The target was the antitermination protein NusG from Bacteroidaceae.

Target sequence: MTFQYIIHHLDKPHSWFIVLTNPHTELNTKKKLEQQGFITYVPLVSVRRCWEGCIKEIHIPAIARCVFVYATDENVLRMQKEYTILNPQAVAALYQDQ

Starting minibinder sequence: MSIKELLEKNGNKATLTVEDGGETFTVEVVRKRVFDFNEKKYLYHWYITIRDKDGFVANFKFISEDASAKPLKYAIKILVKFAKDLREASQ

This is the structural model for those sequences.
Amino acid sequence: MTFQYIIHHLDKPHSWFIVLTNPHTELNTKKKLEQQGFITYVPLVSVRRCWEGCIKEIHIPAIARCVFVYATDENVLRMQKEYTILNPQAVAALYQDQ
Amino acid sequence: MSIKELLEKNGNKATLTVEDGGETFTVEVVRKRVFDFNEKKYLYHWYITIRDKDGFVANFKFISEDASAKPLKYAIKILVKFAKDLREASQ
Repeated sequence: MTFQYIIHHLDKPHSWFIVLTNPHTELNTKKKLEQQGFITYVPLVSVRRCWEGCIKEIHIPAIARCVFVYATDENVLRMQKEYTILNPQAVAALYQDQ
Repeated sequence: MSIKELLEKNGNKATLTVEDGGETFTVEVVRKRVFDFNEKKYLYHWYITIRDKDGFVANFKFISEDASAKPLKYAIKILVKFAKDLREASQ
């Protein structure tokens, strides 16, 4: 079952929201939100590093401190009590610094 | 015409095109002023819908304290890239 297929079969209107995390906790926050029943996404970029003659490819968050969460308006109201929901200015600023 | 001008002219709705990797996307932005009971003030809810040539791809929502659309130009480029990732993951 594909990601797009799951999104299209949800019963209630959902939108992507952006949760601000502490540095280096994006994947942990992703797991926590998924355990609560949310569909989440952390965009990744591949970075190549040379280590003693070997090239290694690693995957790091494309946007630091961001977790995308697919949720209803009602979900967001509850999430705002625990999580910081980003506005567009913060997303753009974080992306440009990378 | 800027997003601010489009929103003012078209009842808090702006439609624009964005190109990424040679592909054209349609981006619709809707801004709504919503009273937040907990904060005891009005906040702005932003709904951003992204479509490709085949239709709907993704929608995004933001909440902000001010009405400014100024930073949306940069955010939309990021959201288009994210929408492309979602579309590709579904294939």

All structures and changes in binding described here were predicted by computation, and none was observed in an experiment.

Step 1 put glutamate in place of both Phe62, on the binder's fourth strand, and Tyr74, on its second helix. The variant was inferior by the score to the starting design and was dropped. Neither could be placed reliably on the target, so contacts offered no explanation.

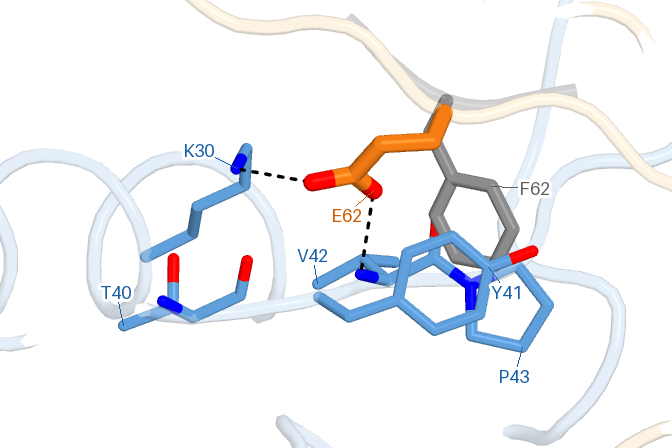
Glutamate (orange) in place of Phe62 (gray), with the old binder overlaid on the new pose and target residues Lys30 and Thr40 to Pro43 in blue. Only one of the repeated predictions is pictured each time, with dashes for its possible hydrogen bonds; the text counts only contacts that most of the models share.

Step 2 altered the second helix, with tyrosine in place of Leu72, leucine in place of Ala75 and alanine in place of Ile78. This was predicted to weaken binding. Again there was no trustworthy complex to interpret, and the starting design stayed.

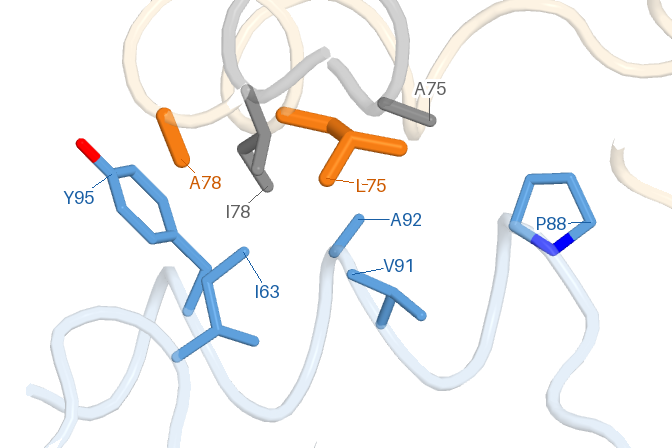
Alanine in place of Ile78 and leucine in place of Ala75, with target Ile63, Pro88, Val91 and Tyr95.

Step 3 introduced threonine in place of Asn59, leucine in place of Ile63 and valine in place of Ile78. The set was predicted to be helpful and gave the best design so far, now with a defined pose. On the fourth strand, Thr59 touched target Ser15 and made a backbone hydrogen bond with target Trp16, as paired strands do, while Leu63 met target Val76, Leu77 and Gln80. On the helix, Val78 rested against target Val91 and Tyr95, a surface suited to a nonpolar side chain. No single substitution could be credited.

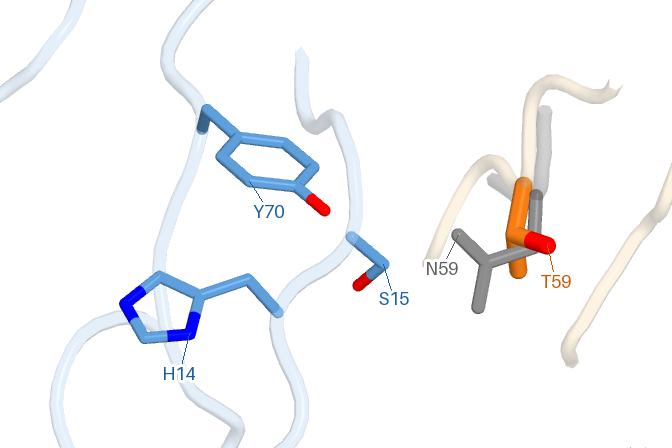
Threonine in place of Asn59, with target His14, Ser15 and Tyr70.

Step 4 tried serine in place of His45, tyrosine in place of Leu79 and valine in place of Ala89. These were predicted to be harmful and were discarded. Beforehand, His45 on the third strand had only grazed target Asp73 and Leu77; on the helix, Leu79 had no consistent partner and Ala89 lay against target Tyr41. Afterward the pose was uncertain. Added bulk on the helix may have caused crowding.

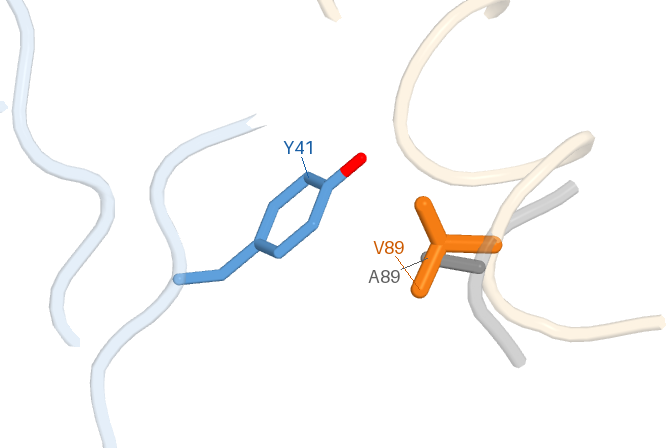
Valine in place of Ala89, with target Tyr41.

In step 5, serine went in place of both Asp66 and Asp85. The pair was predicted to strengthen binding and was kept. Loop position 66 had no lasting contact either way. On the helix, Ser85 retained the aspartate's packing and backbone hydrogen bond with target Tyr41 and added another hydrogen bond to it. A small, neutral hydroxyl plausibly suited this aromatic neighbor better than a charge, although that substitution was not tested alone. Meanwhile, binder Tyr47 lost its packing against target Asp73, and binder Leu63 drew away from target Val76 and Gln80.

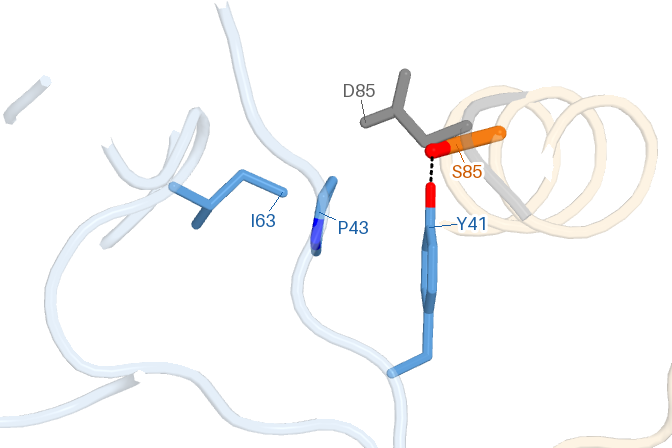
Serine in place of Asp85, with target Tyr41, Pro43 and Ile63.

Step 6 combined histidine in place of Tyr47, glutamine in place of Phe56 and isoleucine in place of Leu86. By the score it was far inferior, and it was set aside. Tyr47 on the third strand had brushed target Ser15 and Asp73, loop residue Phe56 had leaned on target Gln4, and helical Leu86 had fitted against target Trp16 and Tyr41. The variant had no dependable pose, perhaps because it removed a ring from the loop and reshaped a side chain facing two aromatics.

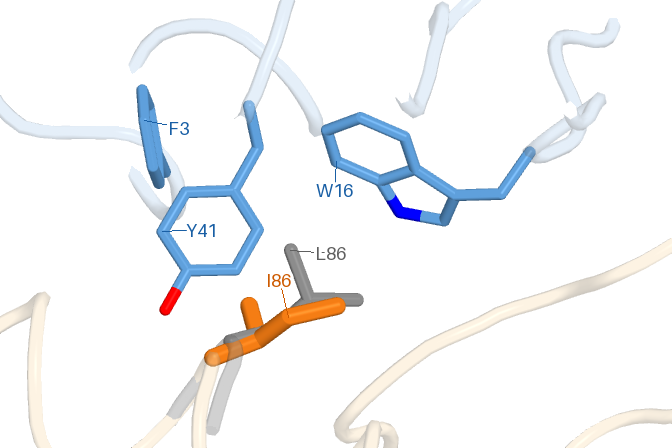
Isoleucine in place of Leu86, overlaid on the earlier pose, with target Phe3, Trp16 and Tyr41.

Step 7 placed valine in place of Ile50, asparagine in place of Thr59 and phenylalanine in place of Val78. The result was superior by the score and became the best design so far. Position 50 on the third strand still had no regular target contact. Asn59 kept the backbone bond to target Trp16 and touched target Ser15. Where Val78 had by then reached only target Tyr95, Phe78 also met target Ile63, Phe68, Val91 and Leu94. Fuller coverage of this hydrophobic patch was a likely contributor, though neighboring contacts were both gained and lost.

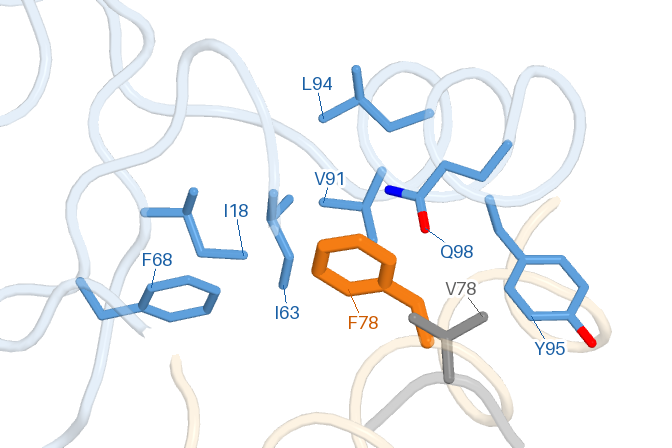
Phenylalanine in place of Val78, with target Ile63, Phe68, Val91, Leu94 and Tyr95.

Step 8 put tyrosine in place of both Lys77 and Lys81, and aspartate in place of Phe82. Binding was predicted to weaken greatly, so none was retained. Both helical lysines had lain against target Tyr95, and Phe82 had sat among target Trp16, Tyr41 and Phe68. No reliable complex remained. A carboxylate within that aromatic cluster seemed the likeliest cause, since burying a charge is costly.

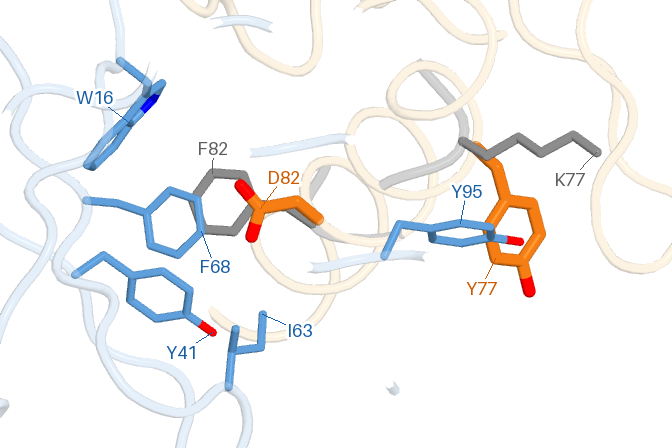
Aspartate in place of Phe82 and tyrosine in place of Lys77, overlaid on the earlier pose, with target Trp16, Tyr41, Phe68 and Tyr95.

Step 9 brought aspartate in place of Phe62, serine in place of Leu63 and lysine in place of Leu86. Predicted to be very harmful, the set was rejected. Phe62 had covered target Asn87, Pro88 and Val91, Leu63 had regained target Val76 and Gln80, and Leu86 had contacted target Trp16 and Tyr41. The variant could not be docked with confidence, probably because polar groups had replaced nonpolar packing on both strand and helix.

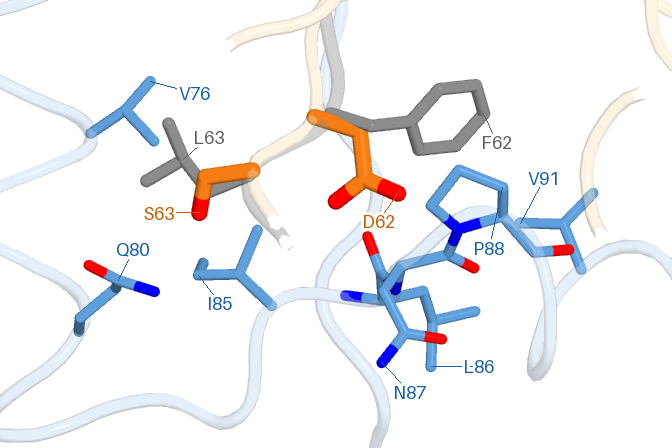
Aspartate in place of Phe62 and serine in place of Leu63, overlaid on the earlier pose, with target Val76, Gln80, Asn87, Pro88 and Val91.

Step 10 tested leucine in place of Lys61, methionine in place of Ala75 and lysine in place of Leu79. It was far inferior by the score and was not kept. Lys61 on the fourth strand had made a backbone bond with target Trp16, a salt bridge with target Asp73 and a contact with target Val76. On the helix, Ala75 had touched target Val91, and Leu79 had skimmed target Ile18. Leucine cannot form that salt bridge, but either helix substitution might also have explained why the pose became unreliable.

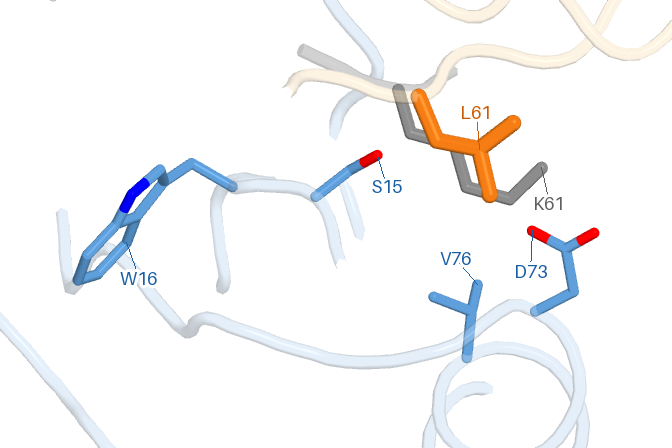
Leucine in place of Lys61, with target Ser15, Trp16, Asp73 and Val76.

Step 11 made one substitution, isoleucine in place of Leu63. It was predicted to be harmless but no real gain, so leucine stayed. Packing against target Val76 and Gln80 gave way to a faint contact with target Asn87, suggesting that the leucine's contacts were dispensable.

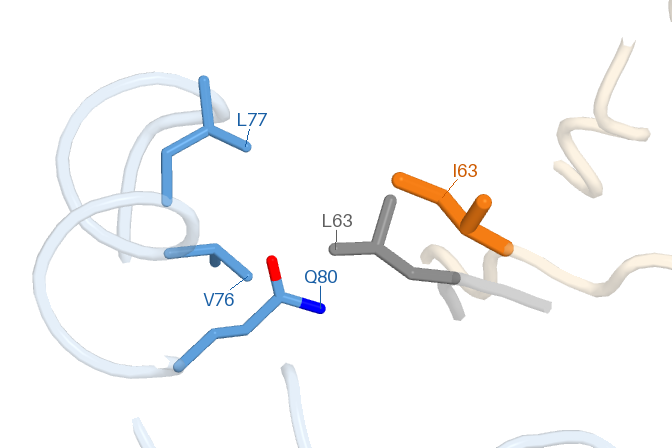
Isoleucine in place of Leu63, with target Val76, Leu77 and Gln80.

Step 12, isoleucine in place of Asn59, was predicted to weaken binding sharply and was discarded. Asn59 had touched target Ser15 and paired its backbone with target Trp16, whereas the variant lacked a credible pose. Threonine, which branches near the backbone as isoleucine does, had supported the pairing earlier. Loss of polarity therefore seemed a better explanation than branching.

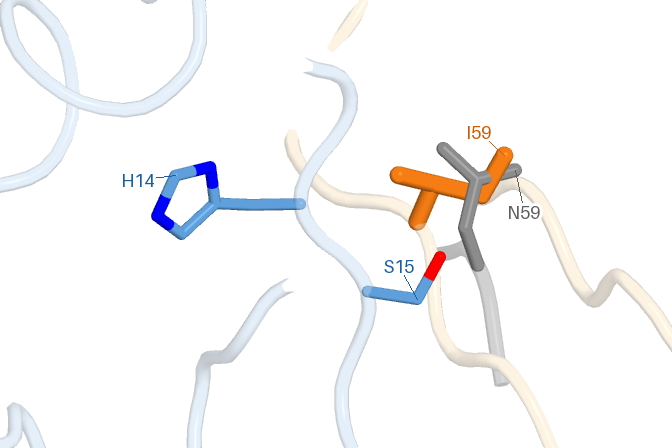
Isoleucine in place of Asn59, with target His14 and Ser15.

Step 13 used phenylalanine in place of Asp36, threonine in place of Ser64 and tryptophan in place of Tyr74. The combination was predicted to be very harmful and was dropped. Position 36 on the second strand lost its marginal contacts with target Leu77 and Gln80, Thr64 settled against target Pro88, and Trp74 met target Ala92, Tyr95 and Gln96 as tyrosine had. Losses elsewhere included a hydrogen bond from binder Tyr47 to target Asp73. These modest shifts did not account for so large a decline.

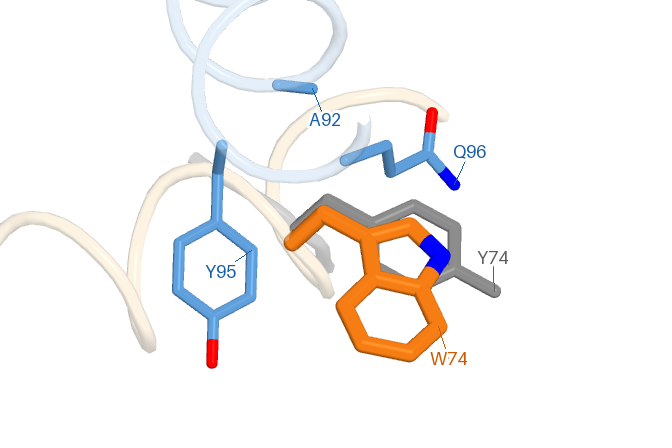
Tryptophan in place of Tyr74, with target Ala92, Tyr95 and Gln96.

In step 14, tyrosine in place of Leu63 was predicted to strengthen binding and was carried forward. Tyr63 kept the contact with target Val76, exchanged target Gln80 for Phe17, and hydrogen-bonded to target Asp73. A ring with a polar tip apparently suited this mixed surface, even though binder Tyr47 lost its own bond to Asp73 and binder Asn59 its packing against target Ser15.

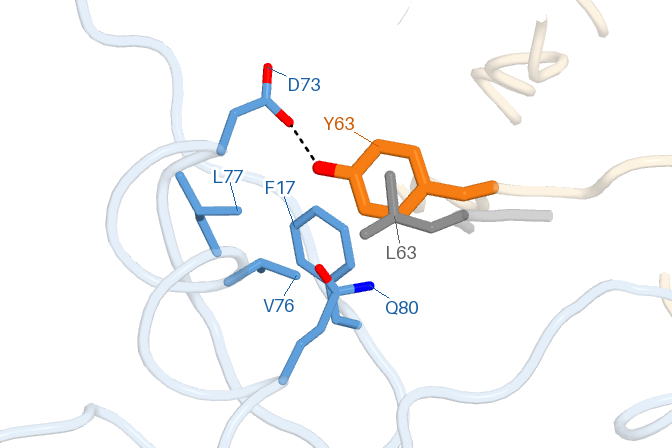
Tyrosine in place of Leu63, with target Phe17, Asp73, Val76 and Gln80.

Step 15 introduced isoleucine in place of Tyr63, valine in place of Ala75 and valine in place of Phe78. Superior by the score, it became the best design so far. Binder Ile63 gave up the tyrosine's contacts and only grazed target Asn87 and Pro88. Val78 kept target Ile63, Val91 and Tyr95 but no longer reached Ile18, Phe68 or Leu94. In return, Val75 met target Pro88 as well as Val91, binder Tyr74 gained a hydrogen bond to target Gln96, and binder Lys81 shifted from target Tyr95 to target Ile63. The helix may have seated better as a whole, but the contributions could not be separated.

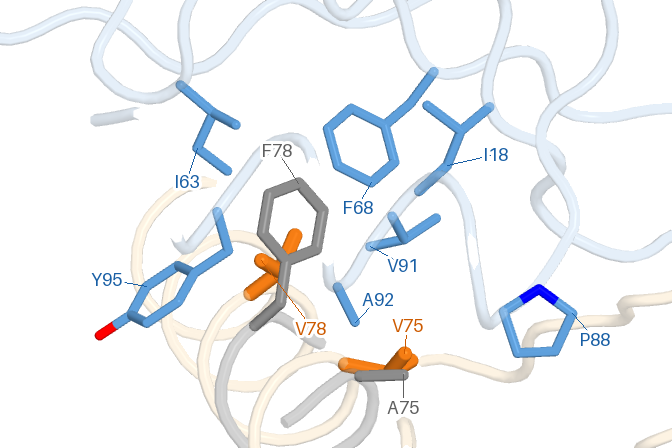
Valine in place of both Phe78 and Ala75, with target Ile63, Phe68, Pro88, Val91 and Tyr95.

Step 16 tried arginine in place of Lys61, histidine in place of Phe62 and leucine in place of Tyr74. This was predicted to weaken binding greatly and was not adopted. Lys61 had engaged target Trp16, Phe17 and Asp73, Phe62 had covered target Ile18, Asn87 and Pro88, and Tyr74 had lain along target Ala92, Tyr95 and Gln96. No convincing pose survived. Arginine preserved the charge, so its different shape or either aromatic replacement could have been responsible.

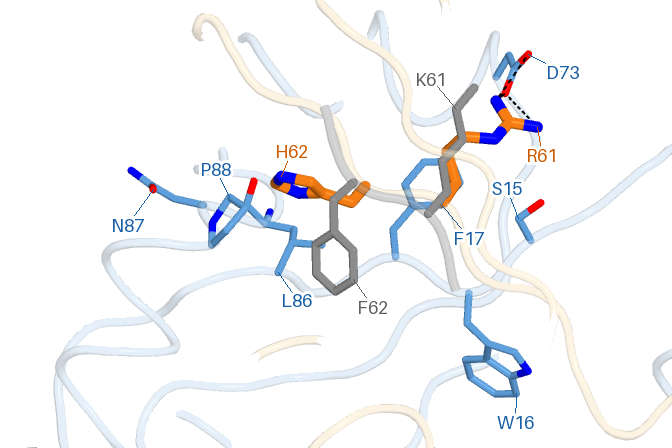
Arginine in place of Lys61 and histidine in place of Phe62, with target Trp16, Phe17, Asp73, Asn87 and Pro88.

The best design overall came from step 15. It was far superior to the start by the score, with a confidently modelled interface. It carried Val50, Ser66, Val75, Val78 and Ser85, while positions 59 and 63 had returned to their original residues.

Final sequence: MSIKELLEKNGNKATLTVEDGGETFTVEVVRKRVFDFNEKKYLYHWYITVRDKDGFVANFKFISESASAKPLKYVIKVLVKFAKSLREASQ

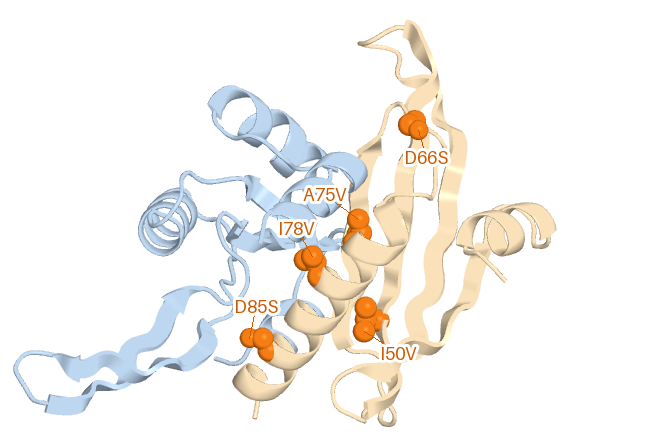
The final complex, with the target in pale blue, the binder in pale orange and side chains that differ from the start as orange spheres.

Against this target, the predictions favored a binder strand paired with target Trp16, beside a helix covering a largely hydrophobic face. On the strand, they favored a small polar residue at 59, where asparagine ended up hydrogen-bonded to target His14 and Ser15, along with lysine at 61 opposite target Asp73 and phenylalanines at 60 and 62 for packing. Binder position 63 was permissive, although tyrosine outdid leucine in a direct comparison.

On the helix, the favored arrangement had Tyr74 along target Tyr95 and Gln96, valines at 75 and 78 against target Val91, hydrophobic Phe82 and Leu86 against target Trp16 and Tyr41, and small Ser85 and Ala89 beside that same tyrosine. The clearest thing to avoid was isoleucine at 59. Grouped substitutions also argued, less directly, against charges at 62, 82 or 86 and against replacing Lys61 or Tyr74.